# Fitting a minibinder to a DUF4878 domain protein

The surface this binder covers combines helices, neighbouring strands and a loop bearing methionine and phenylalanine, with polar and charged side chains among the hydrophobic ones. It belongs to a DUF4878 domain-containing protein from Bacteroidaceae, and the sequence shown may be a single domain of it.

Target: MKKLTMMLIAACGILLAACSSNTPTNTVEKAFDAMIKGDYETYVRSFYVEDKSEPEKVENDIQDLVKMIQRNAENHPEENIKSYEILKEESSKTGKWVRVGYKLIYQNGKETTSDFYLTKDEDGSWKIQMFGTDKLMEE

Starting binder, a helical design of 71 residues: MRKEEFLRQLRENLADPDDPASLETVSFLERKIREVPDDDEEFQRALEEIANFVSALLGPAFLARLRAIMQ

Predicted structure:
Amino acid sequence: MKKLTMMLIAACGILLAACSSNTPTNTVEKAFDAMIKGDYETYVRSFYVEDKSEPEKVENDIQDLVKMIQRNAENHPEENIKSYEILKEESSKTGKWVRVGYKLIYQNGKETTSDFYLTKDEDGSWKIQMFGTDKLMEE
Amino acid sequence: MRKEEFLRQLRENLADPDDPASLETVSFLERKIREVPDDDEEFQRALEEIANFVSALLGPAFLARLRAIMQ
């Protein structure tokens, strides 16, 4: 009984470890997967919040961004994300910042290439930094 | 480019009364841009950050129009 229970727990632990991906690249993948599915709230919540001291204001800003993205996606469906490709993951000198390069392919066939810069939030999850990203990789 | 000139070009070139999404986007960008100090170097950095933000959120046509006014 005890050994069989340990085997089942170990199997679940291996499965969880195999599905567990607290990595900068996984944050970006989940964000774009959400965008493709039309789950814009999950996308917006992937971004780093610098000032958490006013949680009601933070929540309102998130919902404003969600509405803006949703409206744009409804009015410009040919520019919705069709698919993406992760190109690279590169850590800063201290490991505090990670640059994730990506390519987006849109429904109209256009492509863009850009970078996200990520840092760990207080809960240990990787979040995308929206602003102040120049020179972060020098840290 | 001075911040006031950029804000004027943003509204003139990107706000389309027949496209409510463009109006909401321009209003959001105006709010964020007004939070940036008037220093020319800091404003230029803020423009590149805004372009990165737009590329991730709004799609290539809006980004192309935004970059055209950034010069």

All structures and binding changes here come from computation, and none has been measured. Each variant makes a mutation in the binder and is compared with the reference, the best design so far. Only a mutation that improves on the reference is carried forward.

## Along the binder's third and fourth helices

What does Glu49Tyr do? The glutamate, in the third helix, rests against target Phe131 and hydrogen-bonds to the backbone of Gly132 and Thr133, close to the like charge of Asp134.

Result: The mutation is predicted to weaken binding, and the complex cannot be modelled reliably. Losing the hydrogen bonds may cost more than relieving the repulsion gains.

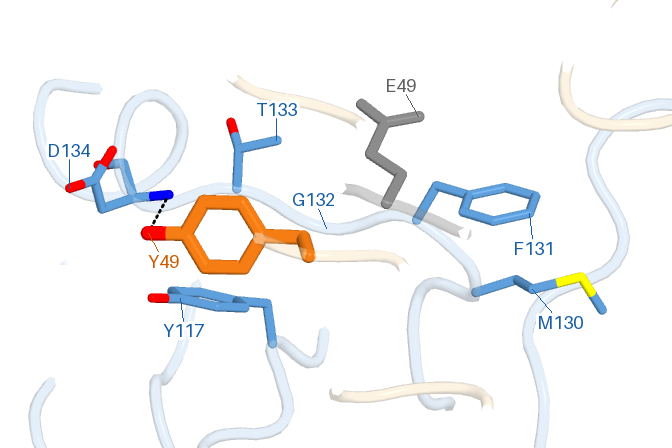
Glu49Tyr, with the old side chain gray, the new one orange, and target residues including Phe131 and Asp134 blue. In every panel, a dashed line is a polar contact in that particular model; the text follows the consensus of the predictions, so the two can differ.

How does Ala56Ile fare? The alanine touches target Phe116 and forms a backbone hydrogen bond with target Tyr43.

Result: This variant is predicted to bind more weakly. Its placement is uncertain, but branched isoleucine may be too bulky for the space.

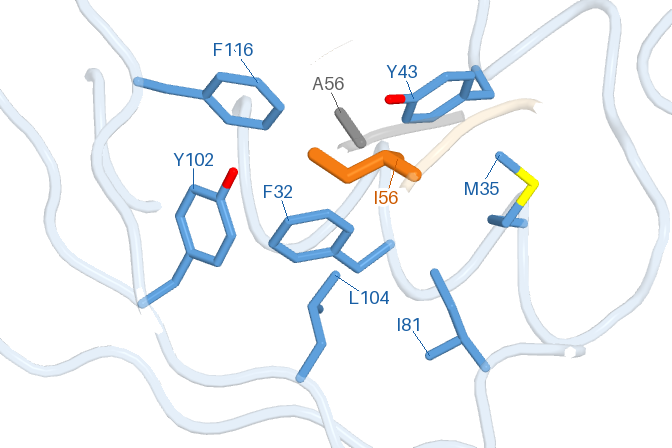
Ala56Ile among target Tyr43, Leu104 and Phe116.

What follows from Pro60Met? The proline, early in the fourth helix, lies against target Glu79 and Tyr106.

Result: By the model, binding becomes far less likely, with no dependable arrangement of the two chains. Proline's rigid ring may set the turn between the binder's helices.

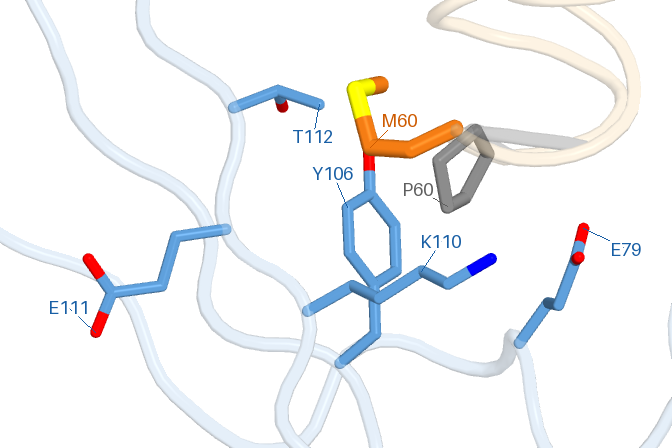
Pro60Met, overlaid on the reference structure, near target Glu79 and Tyr106.

What about Leu58Tyr? At the end of the third helix, the leucine touches target Asn72 and makes a backbone hydrogen bond to it.

Result: Weaker binding is predicted. The new contacts are unresolved, though a long aromatic side chain could crowd the target helix.

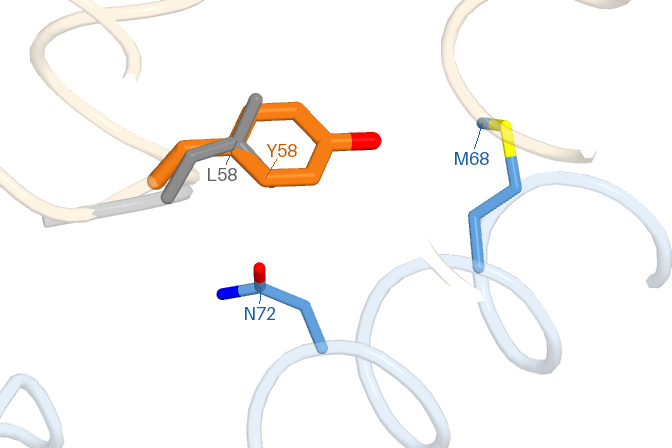
Leu58Tyr beside target Met68 and Asn72.

What if Pro60Phe puts an aromatic ring where proline meets target Glu79 and Tyr106?

Result: The variant is less likely to bind, by the model, and has no clear docking position. Whatever packing phenylalanine offers, it probably cannot replace proline's backbone constraint.

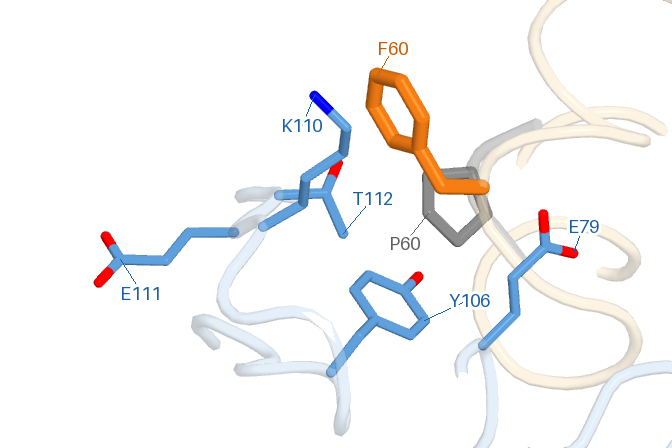
Pro60Phe near target Glu79, Tyr106 and Lys110.

## The target's hydrophobic patch and polar edges

How does Phe28Gln compare? The phenylalanine, in the second helix, covers target Leu65 and Met68.

Result: The mutation is predicted to weaken binding greatly. No trustworthy complex emerges, but a polar amide is plausibly a poor partner for these oily side chains.

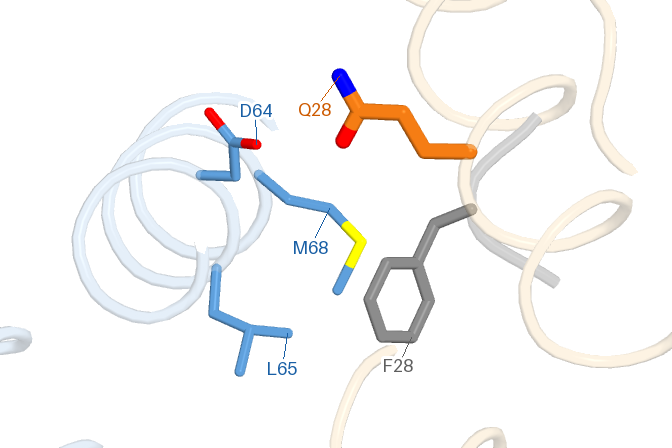
Phe28Gln, overlaid on the reference structure, beside target Leu65 and Met68.

What does Pro60Asn do, placing a small polar residue where the ring touches target Glu79 and Tyr106?

Result: Much weaker binding is predicted, and the binder's position is left in doubt. Since chemically different replacements all lose ground, proline's own shape seems to matter.

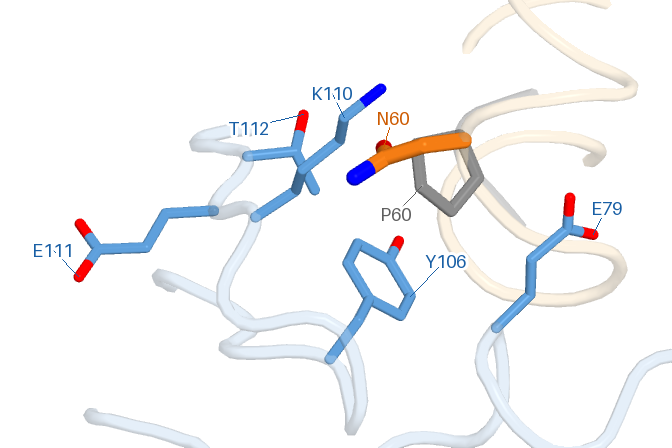
Pro60Asn with target Glu79, Tyr106 and Lys110.

What comes of Glu49Met, which swaps the glutamate bonded to the backbone of target Gly132 and Thr133 for an uncharged, flexible chain?

Result: It is predicted to bind more weakly, without a well-defined interface. Like tyrosine, methionine lacks the carboxylate that may help locate this loop.

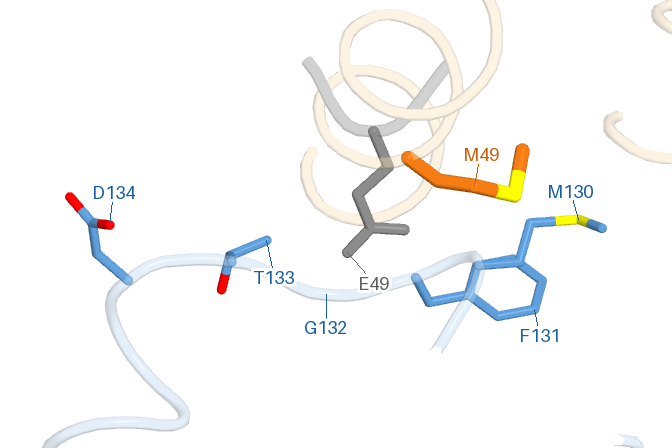
Glu49Met beside target Phe131, Gly132, Thr133 and Asp134.

How does Ala61Lys fare? The alanine, in the fourth helix, makes a backbone hydrogen bond to target Glu79.

Result: The model makes this variant less likely to bind. Lysine could in principle pair with glutamate, and there are no reliable contacts to explain the loss.

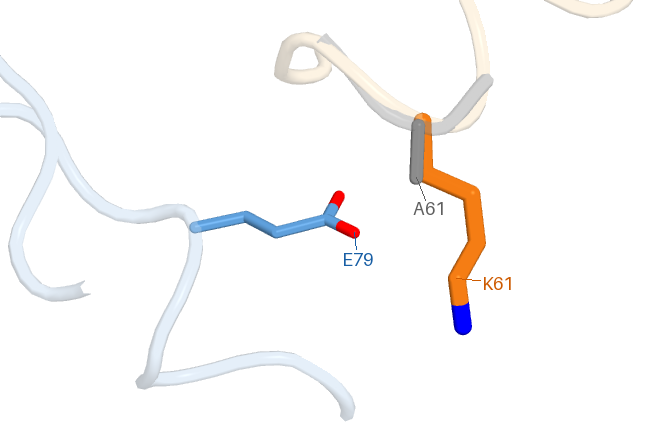
Ala61Lys next to target Glu79.

What happens with Pro20Leu? This proline, at the start of the second helix, leans on target Arg71.

Result: Predicted binding is about the same. Leucine only grazes target Arg71 and Asn75, and binder Ser55 loses its backbone hydrogen bond to target Tyr106. This proline appears to contribute little, though it stays in the reference.

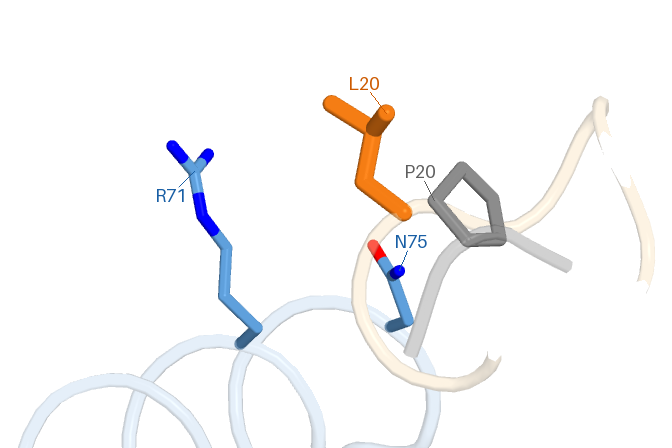
Pro20Leu near target Arg71 and Asn75.

## Around the target's Met68 helix

What does Phe28Ala do, trimming the side chain over target Leu65 and Met68 to a methyl group?

Result: Binding is predicted to weaken, and the geometry is uncertain. Together with the glutamine variant, this suggests that the patch needs a large nonpolar partner.

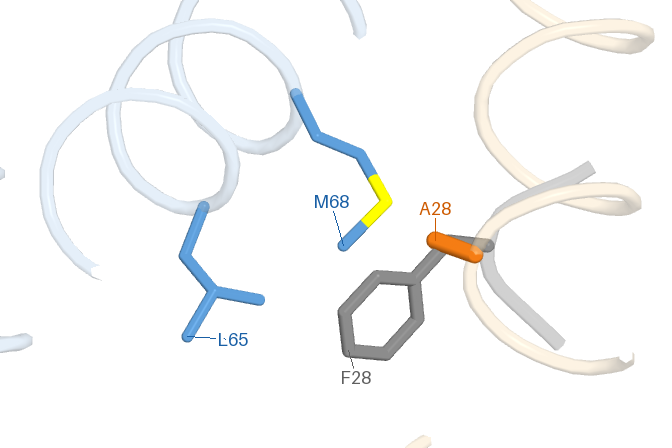
Phe28Ala facing target Leu65 and Met68.

What about Leu58Ile, which moves the branch point of the side chain lying against target Asn72?

Result: The variant is predicted to bind more tightly and becomes the reference. Isoleucine keeps the backbone hydrogen bond to Asn72 and now meets target Met68. Binder Asp19 settles against target His76, while binder Ser55 loses its bond to target Tyr106. A compact, differently branched side chain may fit this helix better than leucine or tyrosine does.

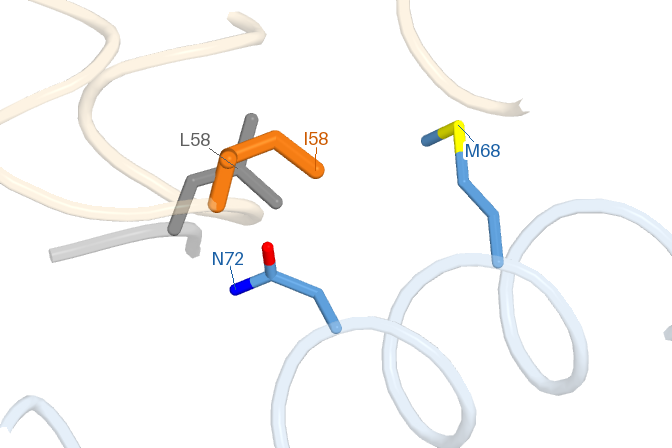
Leu58Ile beside target Met68 and Asn72.

How does Ala61Ser compare, adding a hydroxyl where the backbone bonds to target Glu79?

Result: Predicted binding hardly changes, so alanine stays. Serine adds a hydrogen bond to Glu79, binder Phe28 and Lys32 reach target Phe131, and binder Glu48 touches target Thr133. The new bond may merely replace bonds to water.

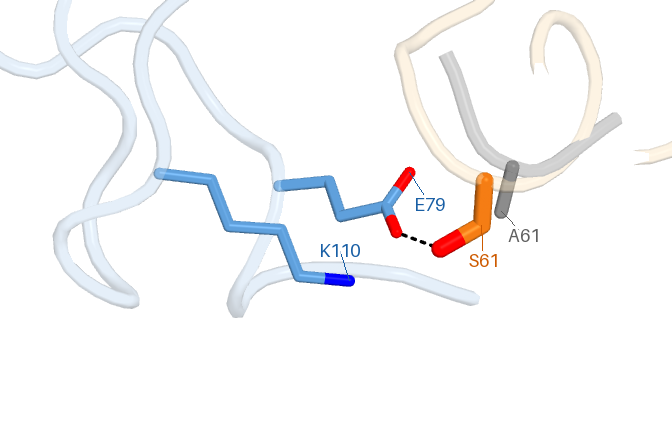
Ala61Ser with target Glu79 and Lys110.

What follows from Phe53Met? In the reference, this third-helix ring presses against target Leu65 and Met68.

Result: The mutation is predicted to weaken binding. Methionine contacts target Met130 and Phe131 instead. Binder Lys32 also meets Phe131, but binder Arg45 nears the like charge of target Lys135, and binder Asp19 and Leu57 lose their packing against target His76 and Phe47, respectively. The broad ring probably seats the binder on the target helix better than a flexible chain can.

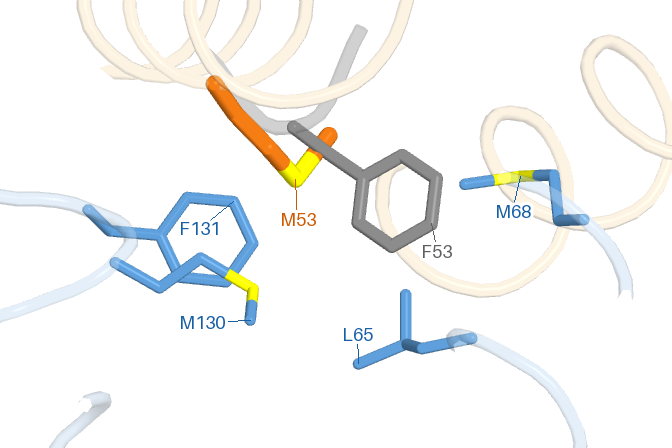
Phe53Met among target Leu65, Met68, Met130 and Phe131.

What does Asp19Asn do? The aspartate, in the loop before the second helix, touches target His76 and hydrogen-bonds to it.

Result: By the model, the variant is far less likely to bind, and it cannot be placed with confidence. Asparagine is nearly the same size, so the charge or the stronger hydrogen-bond acceptance of aspartate probably matters.

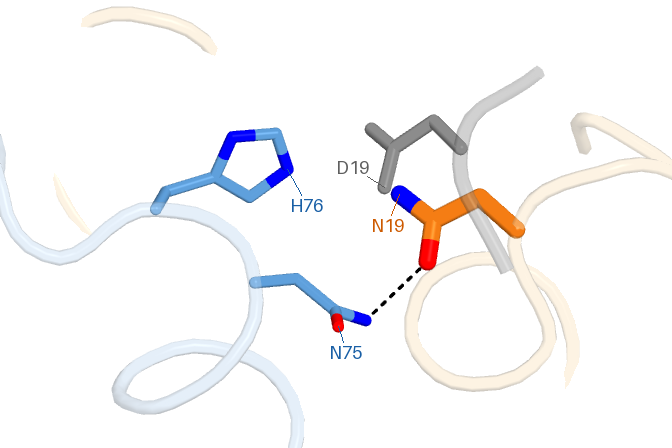
Asp19Asn near target Asn75 and His76.

## Across the target's strands, loop and helices

How does Asn52Arg fare? The asparagine, in the third helix, only brushes target Met130.

Result: The mutation is predicted to strengthen binding and joins Ile58 in the reference. Arginine hydrogen-bonds to target Thr133, and binder Arg45 gains a salt bridge to target Asp134. Longer reach and charge pairing seem to outweigh binder Glu49 approaching that same aspartate and binder Asp19 losing its packing against target His76.

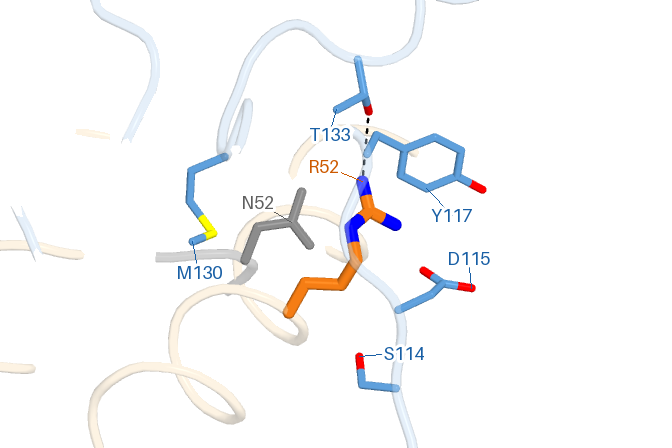
Asn52Arg with target Tyr117, Met130 and Thr133.

What does Pro60Asn do in this reference, where proline touches target Lys110 as well as Glu79 and Tyr106?

Result: It is again predicted to bind much more weakly, with no settled interface. The gains elsewhere apparently cannot make up for losing the ring.

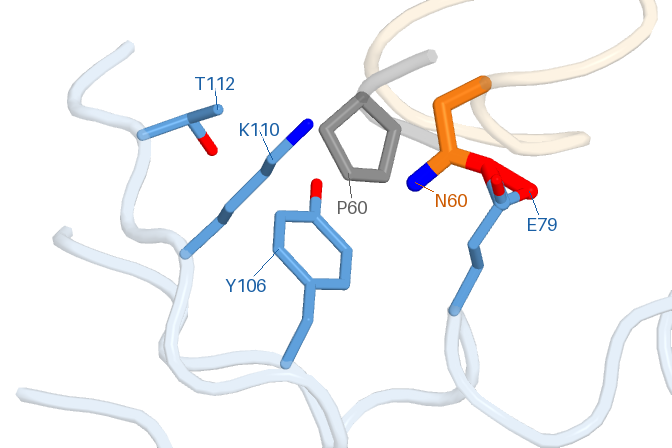
Pro60Asn beside target Glu79, Tyr106 and Lys110.

What about Glu24Asp, which shortens the second-helix side chain that lies along target Arg71 and forms a salt bridge with it?

Result: Predicted binding is essentially unchanged, and glutamate stays. Aspartate preserves both the packing and the salt bridge, perhaps because flexible arginine accommodates either length.

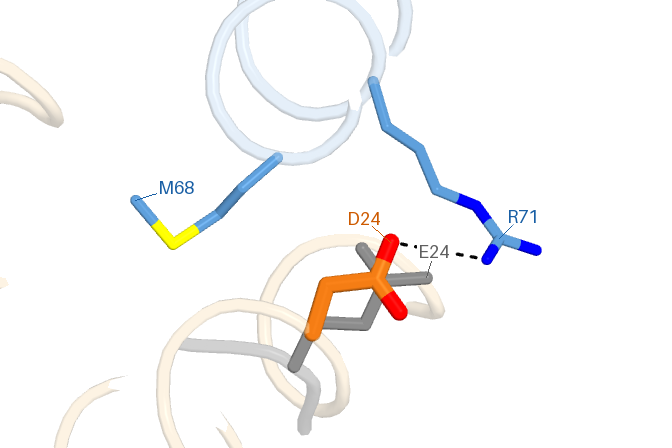
Glu24Asp near target Met68 and Arg71.

What happens with Leu57Ser? The leucine, late in the third helix, nestles against target Tyr43, Phe47 and Ile69.

Result: The variant is predicted to bind far more tightly and becomes the reference. Serine gives up Phe47 but still touches Tyr43 and Ile69, and it hydrogen-bonds to Tyr43 as binder Ala56 loses its own bond there. Binder Arg52 leaves its bond with target Thr133 and lies against target Phe116 and Tyr117. Binder Phe28 gains target Phe131, while binder Ala21 parts from target Asn75. A small polar side chain may satisfy the tyrosine hydroxyl while letting the surrounding interface settle better.

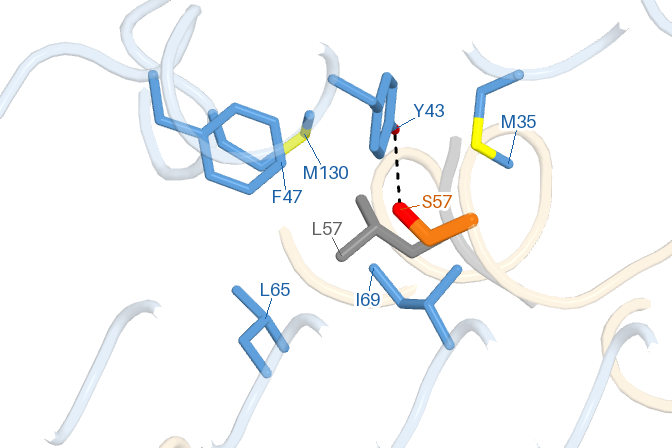
Leu57Ser among target Tyr43, Phe47 and Ile69.

## The whole interface

The best design combines Asn52Arg, Leu57Ser and Leu58Ile, and is predicted to bind far more tightly than the starting binder, with a confidently modelled interface.

Final binder: MRKEEFLRQLRENLADPDDPASLETVSFLERKIREVPDDDEEFQRALEEIARFVSASIGPAFLARLRAIMQ

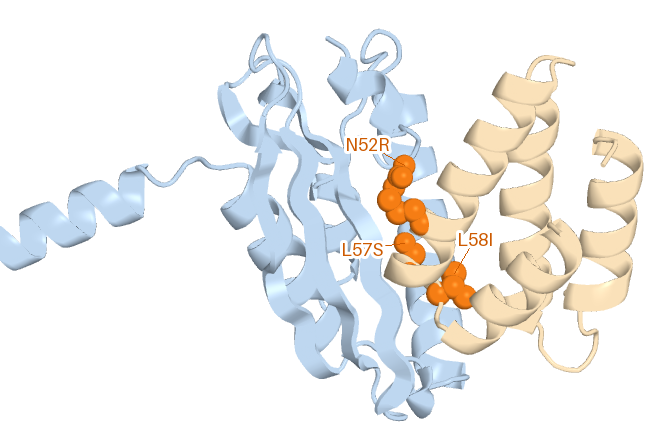
The final complex, with the target pale blue, the binder pale orange and the mutated side chains as orange spheres.

What does this target want from a binder? The predictions favor large hydrophobic rings, binder Phe28 and Phe53, over target Leu65, Met68 and Phe131. Nearby, they favor a small hydrogen-bonding serine at binder position 57, facing target Tyr43, and isoleucine at 58, beside target Asn72. Position 52 suits a long arginine, which in the final complex spans target Phe116 and Tyr117 and bonds to the backbone of Met130 and Gly132.

The predictions also favor keeping binder Asp19 against target His76, Glu49 against the target's Phe131 loop, and Pro60 against target Glu79 and Tyr106. The binder tolerates leucine at 20, aspartate at 24 and serine at 61 without clear gain. The changes to avoid, by the model, are removing the rings at 28, 53 or 60, neutralizing the acids at 19 or 49, and adding bulk with isoleucine at 56, tyrosine at 58 or lysine at 61.